# Design review of a minibinder for a bacterial ribosomal subunit interface protein

A tryptophan, the only one in the target sequence, sits in the middle of a largely helical site on the bacterial ribosomal subunit interface protein. Aliphatic side chains lie beside it, with acidic and amide side chains around them. The binder is a helical miniprotein of 67 residues. All structures and outcomes here are computed predictions, untested by experiment.

Target sequence: MQIQIRTDHNIEGHEALADWVSSVIKDALSRVSDRITSVDVHLSNQNSDHHEDGNDSMRCMIEARLEGHQPLAVTDQSATLNQSVDGAVEKLTHLIDHTLGRLEHQANHRTDPPLSRSS

Starting binder: MTQKEAVKIINRILASSSPEIKKEVMSLVKNIFPQDPENLGRMSERRRAIAVTTIIREWERLKAEAQ

Predicted structure:
Amino acid sequence: MQIQIRTDHNIEGHEALADWVSSVIKDALSRVSDRITSVDVHLSNQNSDHHEDGNDSMRCMIEARLEGHQPLAVTDQSATLNQSVDGAVEKLTHLIDHTLGRLEHQANHRTDPPLSRSS
Amino acid sequence: MTQKEAVKIINRILASSSPEIKKEVMSLVKNIFPQDPENLGRMSERRRAIAVTTIIREWERLKAEAQ
Repeated sequence: MQIQIRTDHNIEGHEALADWVSSVIKDALSRVSDRITSVDVHLSNQNSDHHEDGNDSMRCMIEARLEGHQPLAVTDQSATLNQSVDGAVEKLTHLIDHTLGRLEHQANHRTDPPLSRSS
Repeated sequence: MTQKEAVKIINRILASSSPEIKKEVMSLVKNIFPQDPENLGRMSERRRAIAVTTIIREWERLKAEAQ
């Protein structure tokens, strides 16, 4: 699993932050790292894709390339850098788990939609 | 790792660092730890351990560079 971290120029401590984010990604995806070819992360500040909605100026975008699948992408925007990274990683792990679960269901020729009700 | 354990480790690093290294370490802490009281309790123990490990590695790198 290759990890590449990019940060906008307006984010201080570029190299150390990349090391931190890489470590977070390695830990969070360790269970499924053999299914992931590459992970690209982009951190930005004050120039998010959101329409300036107050305190949430830190954005983390993650693209994960799984073997035999279209790339998966998530974003999170939060008040702090650490929150945006943590939120994006949480979204990514849920998306990967969902995607792998769908593949297992397709292999079993079942149609189980994501459950949103009790059973 | 608990917040108190993390703070203890970071304080020891800062206390043993030259002013230039201390400045760089504090900048990293500002970026990867929550600054606001509301946000301090949201960092998981795993994320906190990873953050402290990153700070230690950067501190060692800065010390080696300064030699």

In the starting model, the binder's second helix lays Leu28, Asn31 and Ile32 against target Ala16, Leu17 and Trp20. Its fourth helix adds packing through Ile50, Thr54 and Glu58, and salt bridges from Arg46 and Arg47 to target Asp27 and Asp86. Each trial makes one substitution in the parent, meaning the best binder up to that point.

Trial 1. Scoring K22A suggests unchanged binding to the target. Neither lysine nor alanine at this position in the binder's second helix keeps a contact with the target, which probably explains why the long, charged side chain is dispensable. The starting design remains the parent.

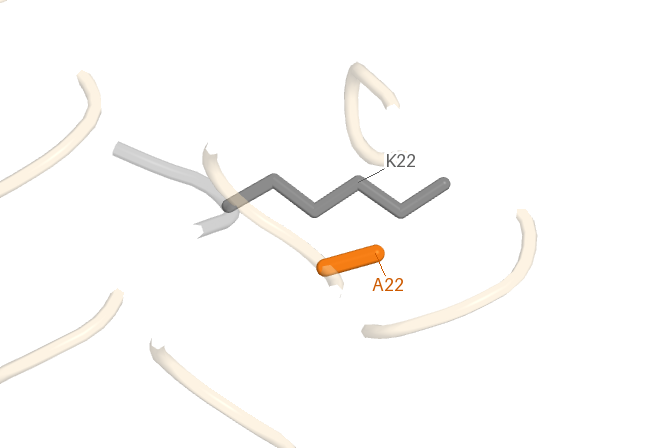
K22A is shown with the old side chain in gray and the new one in orange; target residues, blue in close-ups, are too distant to appear here. Dashes in these pictures mark polar contacts in a single prediction; some don't hold up in repeat predictions, and the text doesn't count them.

Trial 2. Relative to the parent, I50H is predicted to be strongly detrimental to binding. Binder Ile50, in the fourth helix, rests against target Ser23, Val24 and Asp27, whereas the histidine variant cannot be placed on the target with confidence. A flat, polar ring presumably fits poorly where a branched hydrocarbon sat, and Ile50 stays.

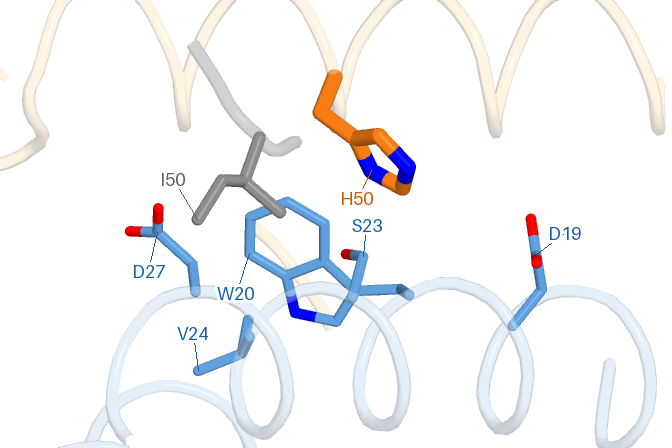
I50H is shown with target Asp19, Trp20, Ser23, Val24 and Asp27.

Trial 3. The modelled interface after R46H is plausibly less stable. Binder Arg46 reaches from the fourth helix to form a salt bridge with target Asp27, and with histidine no reliable bound arrangement emerges. Being shorter and mostly uncharged at neutral pH, histidine is unlikely to sustain that pairing. The substitution is dropped.

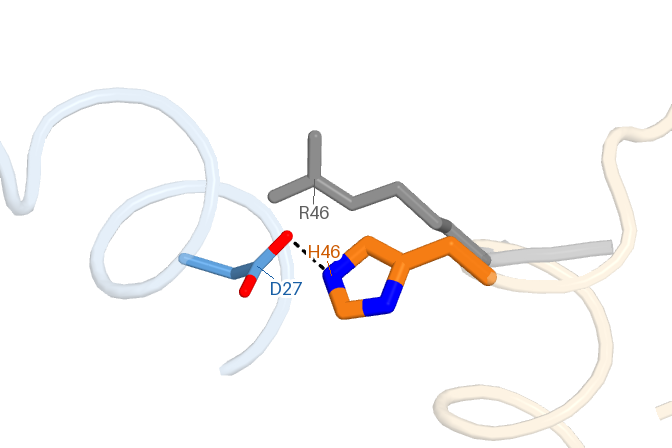
R46H is shown beside target Asp27.

Trial 4. The predicted outcome of I32F is a large loss of binding. Binder Ile32, at the end of the second helix, lies against target Trp20. Phenylalanine might seem a natural partner for an indole, but the variant's placement is uncertain, suggesting too little room for the larger, rigid ring. The parent is kept.

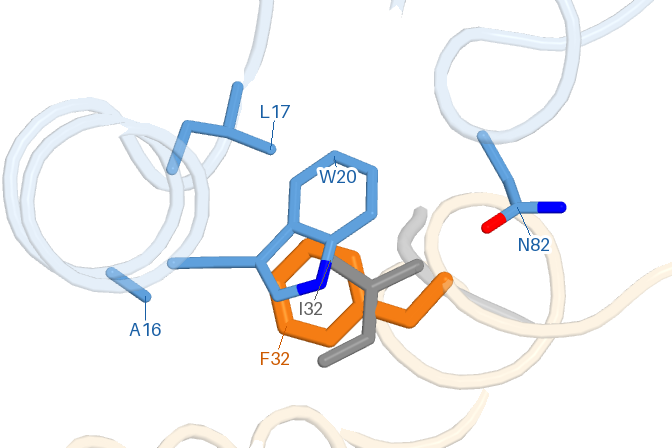
I32F is shown among target Ala16, Leu17, Trp20 and Asn82.

Trial 5. Once R42Y is made, the binder is expected to grip the target about as tightly as the parent does. Arg42, in the binder's third helix, has no lasting target contact, and tyrosine only grazes target Asp86. So marginal a contact apparently adds little, and Arg42 is retained.

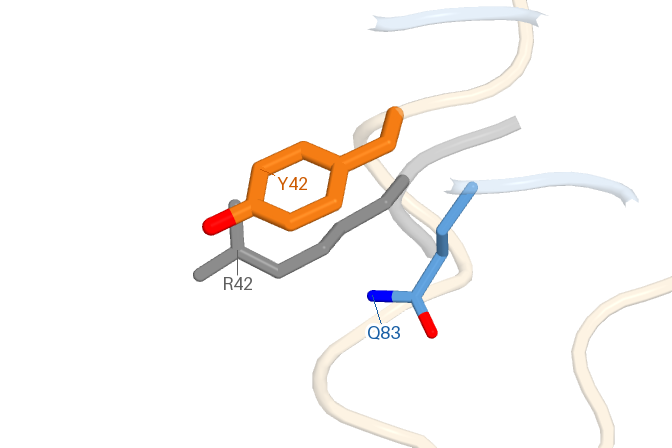
R42Y is shown near target Gln83.

Trial 6. The prediction classes P34Q as affinity-reducing. Binder Pro34, in the loop after the second helix, only brushes target Asn82, yet the glutamine variant yields no dependable complex. That light contact hardly explains the loss; proline may instead help by restricting the loop's shape. It stays in place.

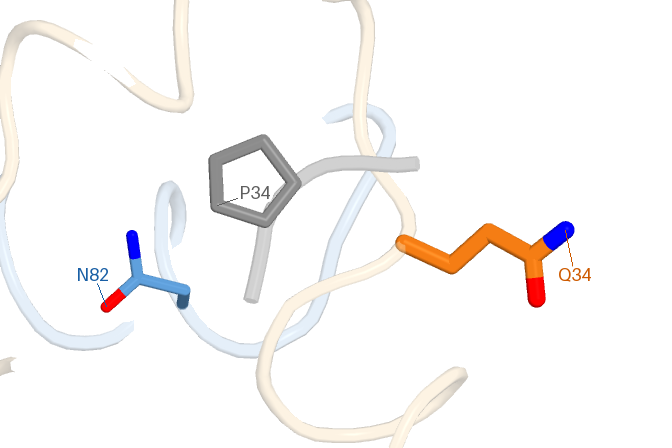
P34Q is shown with target Asn82.

Trial 7. Scoring R61D suggests much poorer binding. Arg61, in the binder's fourth helix, makes only a glancing contact with target Asp19, and the aspartate variant has no well-defined position on the target. Reversing the charge near an acidic residue could cause repulsion, though this is an inference. The parent stands.

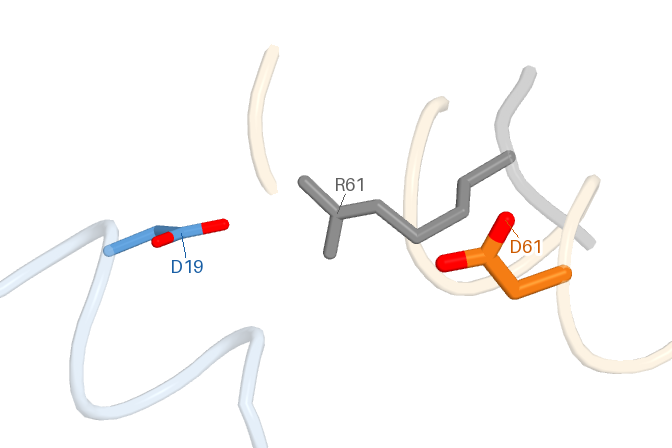
R61D is shown with target Asp19.

Trial 8. Relative to the parent, N39E is predicted to be highly beneficial for binding. Asn39, in the binder's third helix, has no persistent partner on the target, while glutamate hydrogen-bonds to target Gln83 and packs against it. Either the longer reach or the new negative charge could be responsible. N39E is carried forward in the new parent.

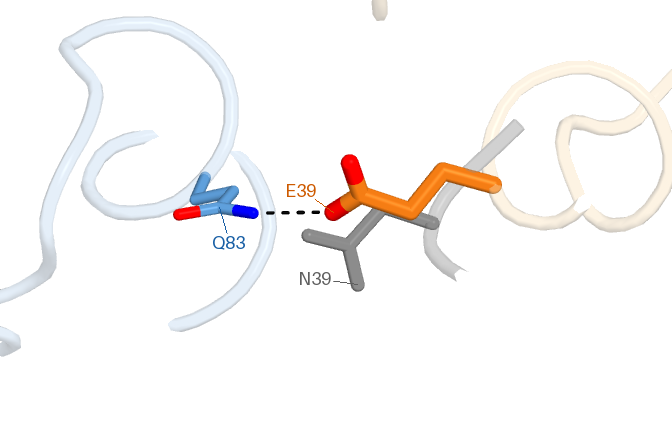
N39E is shown with target Gln83, the old binder laid onto the new pose.

Trial 9. The modelled interface after E39D is plausibly as stable as before. Aspartate, one methylene shorter, gives up glutamate's hydrogen bond and packing and just skims target Gln83. Since this costs little, the advantage over asparagine may owe more to negative charge than to that particular bond. The parent keeps Glu39.

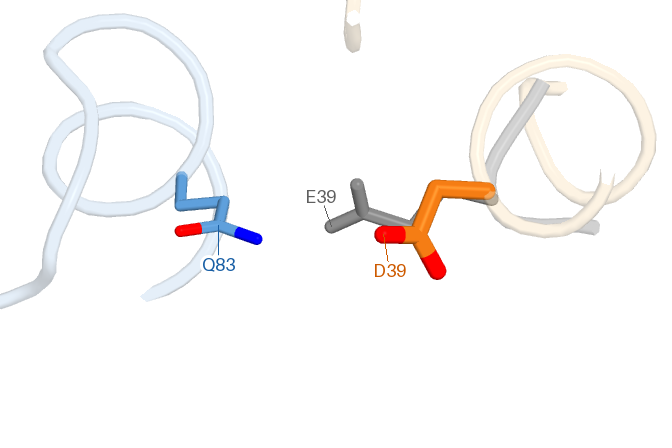
E39D is shown beside target Gln83.

Trial 10. The computed outcome of R46E is a large loss of binding. Binder Arg46 both packs against target Asp27 and pairs with its charge, while the glutamate variant finds no convincing placement. Facing carboxylates would repel, which fits a heavier penalty than histidine incurs here. Arg46 stays.

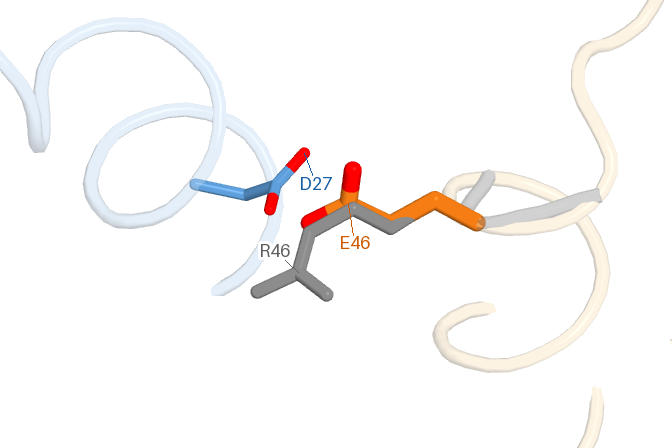
R46E is shown with target Asp27, the variant laid onto the parent's pose.

Trial 11. Once I50T is made, the binder is expected to grip the target far more loosely than the parent does. Isoleucine covers target Ser23, Val24 and Asp27, but threonine reaches only Ser23. Elsewhere, binder Leu28 gains packing on target Leu17 and binder Thr54 on target Ala16, while binder Asn31 loses its contact with Leu17. These shifts apparently cannot make up for a smaller, more polar side chain, so Ile50 is kept.

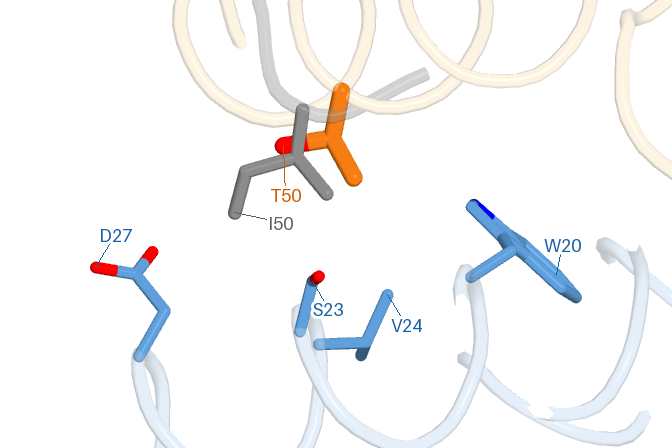
I50T is shown with target Trp20, Ser23, Val24 and Asp27.

Trial 12. The prediction classes I32V as affinity-enhancing. Valine preserves the packing on target Trp20, and its backbone now hydrogen-bonds to target Asn82. Binder Asn31 also changes its link to Asn82, exchanging a bond between the two backbones for another backbone hydrogen bond. Removing a single carbon may let this end of the helix settle more comfortably. I32V joins N39E in the parent.

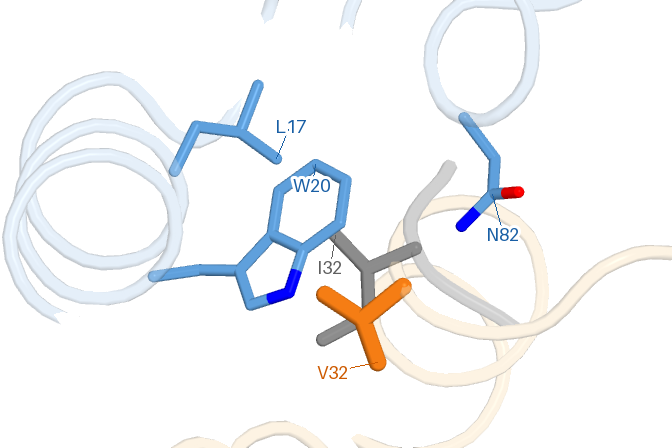
I32V is shown with target Leu17, Trp20 and Asn82.

Trial 13. Scoring V32K suggests much poorer binding. Binder Val32 packs against target Trp20 and bonds through its backbone to target Asn82, whereas the lysine variant gives no trustworthy complex. A long, charged side chain is probably costly to bury beside the indole. Valine remains.

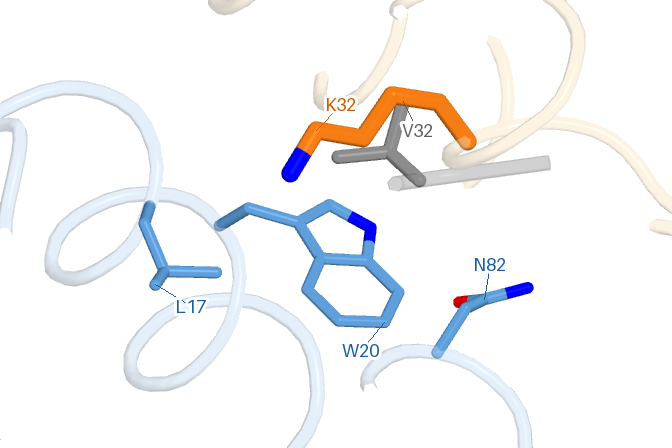
V32K is shown among target Leu17, Trp20 and Asn82.

Trial 14. Relative to the parent, R61N is predicted to be strongly detrimental to binding. Neither Arg61 in this parent nor the asparagine holds a steady contact with the target, although binder Asn31 loses its backbone hydrogen bond to target Asn82. Local contacts do not explain the result. Both replacements tried here remove a positive charge, so longer-range attraction to the acidic target surface is one possibility. Arg61 is retained.

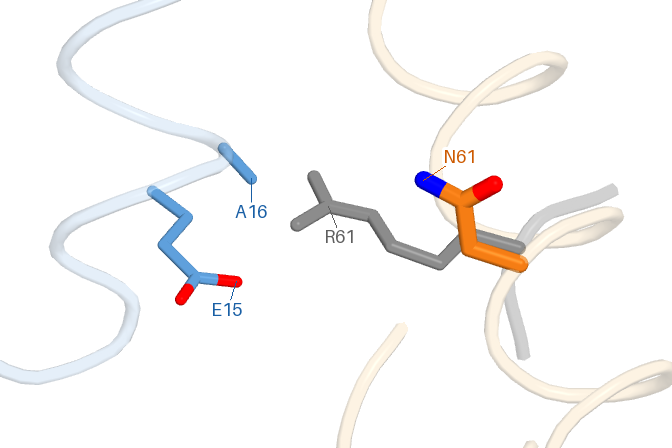
R61N is shown near target Glu15 and Ala16.

Trial 15. The modelled interface after V32W is plausibly far less stable. Valine's contacts with target Trp20 and Asn82 give way to a complex too uncertain to interpret. Together with the phenylalanine and lysine results, this points to a space suited to a compact aliphatic group. The parent is unchanged.

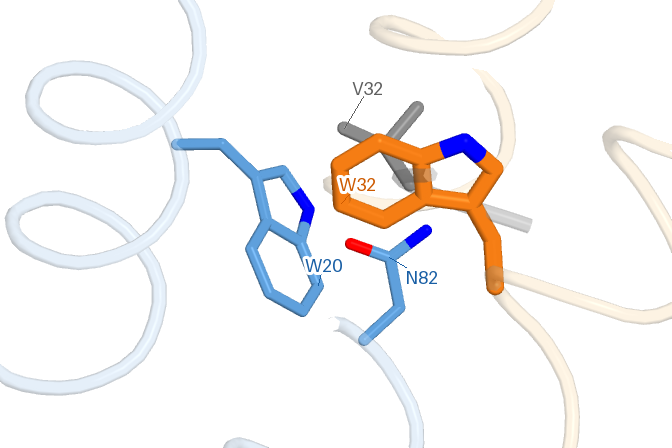
V32W is shown with target Trp20 and Asn82.

Trial 16. The predicted outcome of F33L is a gain in binding. Phe33, in the binder's loop, makes only faint contact with target Asn82, while Leu33 forms a backbone hydrogen bond to it. Binder Asn31 returns to its backbone-to-backbone bond with Asn82, and binder Val32 and Pro34 lose, respectively, their hydrogen bond and packing with that residue. The smaller side chain probably acts indirectly, by letting the loop rearrange. F33L is kept.

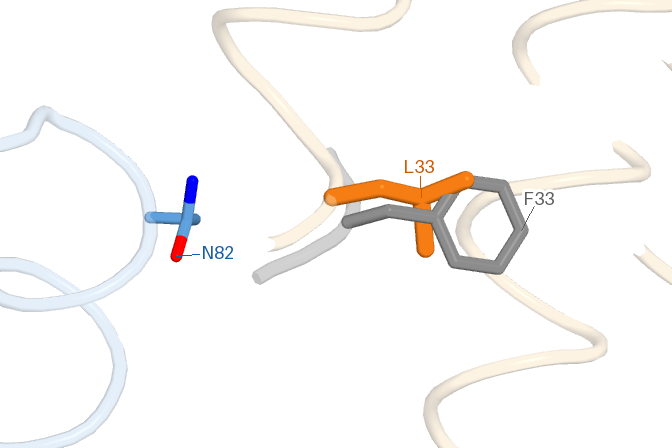
F33L is shown beside target Asn82.

The best design overall is I32V+F33L+N39E. It is predicted to bind far better than the starting design, and its interface is modelled with confidence.

Final binder: MTQKEAVKIINRILASSSPEIKKEVMSLVKNVLPQDPEELGRMSERRRAIAVTTIIREWERLKAEAQ

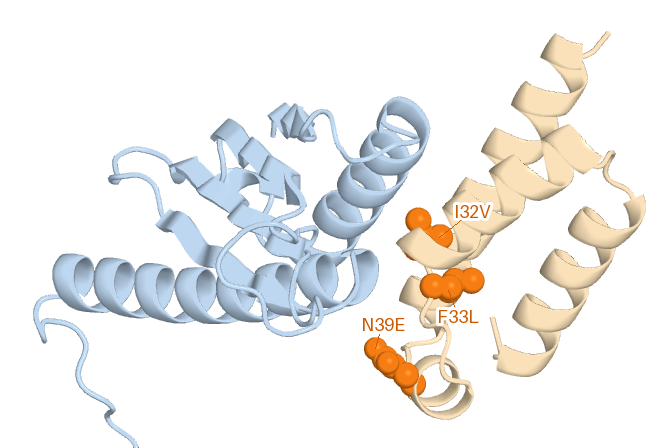
The final complex is shown with the target in pale blue, the binder in pale orange and the side chains that differ from the start as orange spheres.

The predictions favor closely fitted aliphatic side chains along the target helix that carries Trp20. Binder position 32 does best with valine against the indole, and position 50 with isoleucine across target Ser23, Val24 and Asp27. Aromatic rings or lysine at 32, and histidine or threonine at 50, are best avoided. Binder Leu28, Asn31, Thr54 and Glu58 extend this packing, though no trial varies them.

Around that patch, the predictions favor positive charge on the binder's fourth helix. In the final model, Arg46, Arg47 and Arg57 pair with target Asp27, Asp86 and Asp19, respectively. Of these only Arg46 is probed, and it tolerates neither histidine nor glutamate. Binder Arg61 is also worth keeping, despite having no steady partner.

Near target Asn82 and Gln83, the favored binder has leucine at 33, proline at 34 and an acidic residue at 39, with the backbone around positions 31 to 33 placed to hydrogen-bond to Asn82. Binder positions 22 and 42 each tolerate the one substitution tried, making them the likeliest places to accept change at little cost to predicted binding.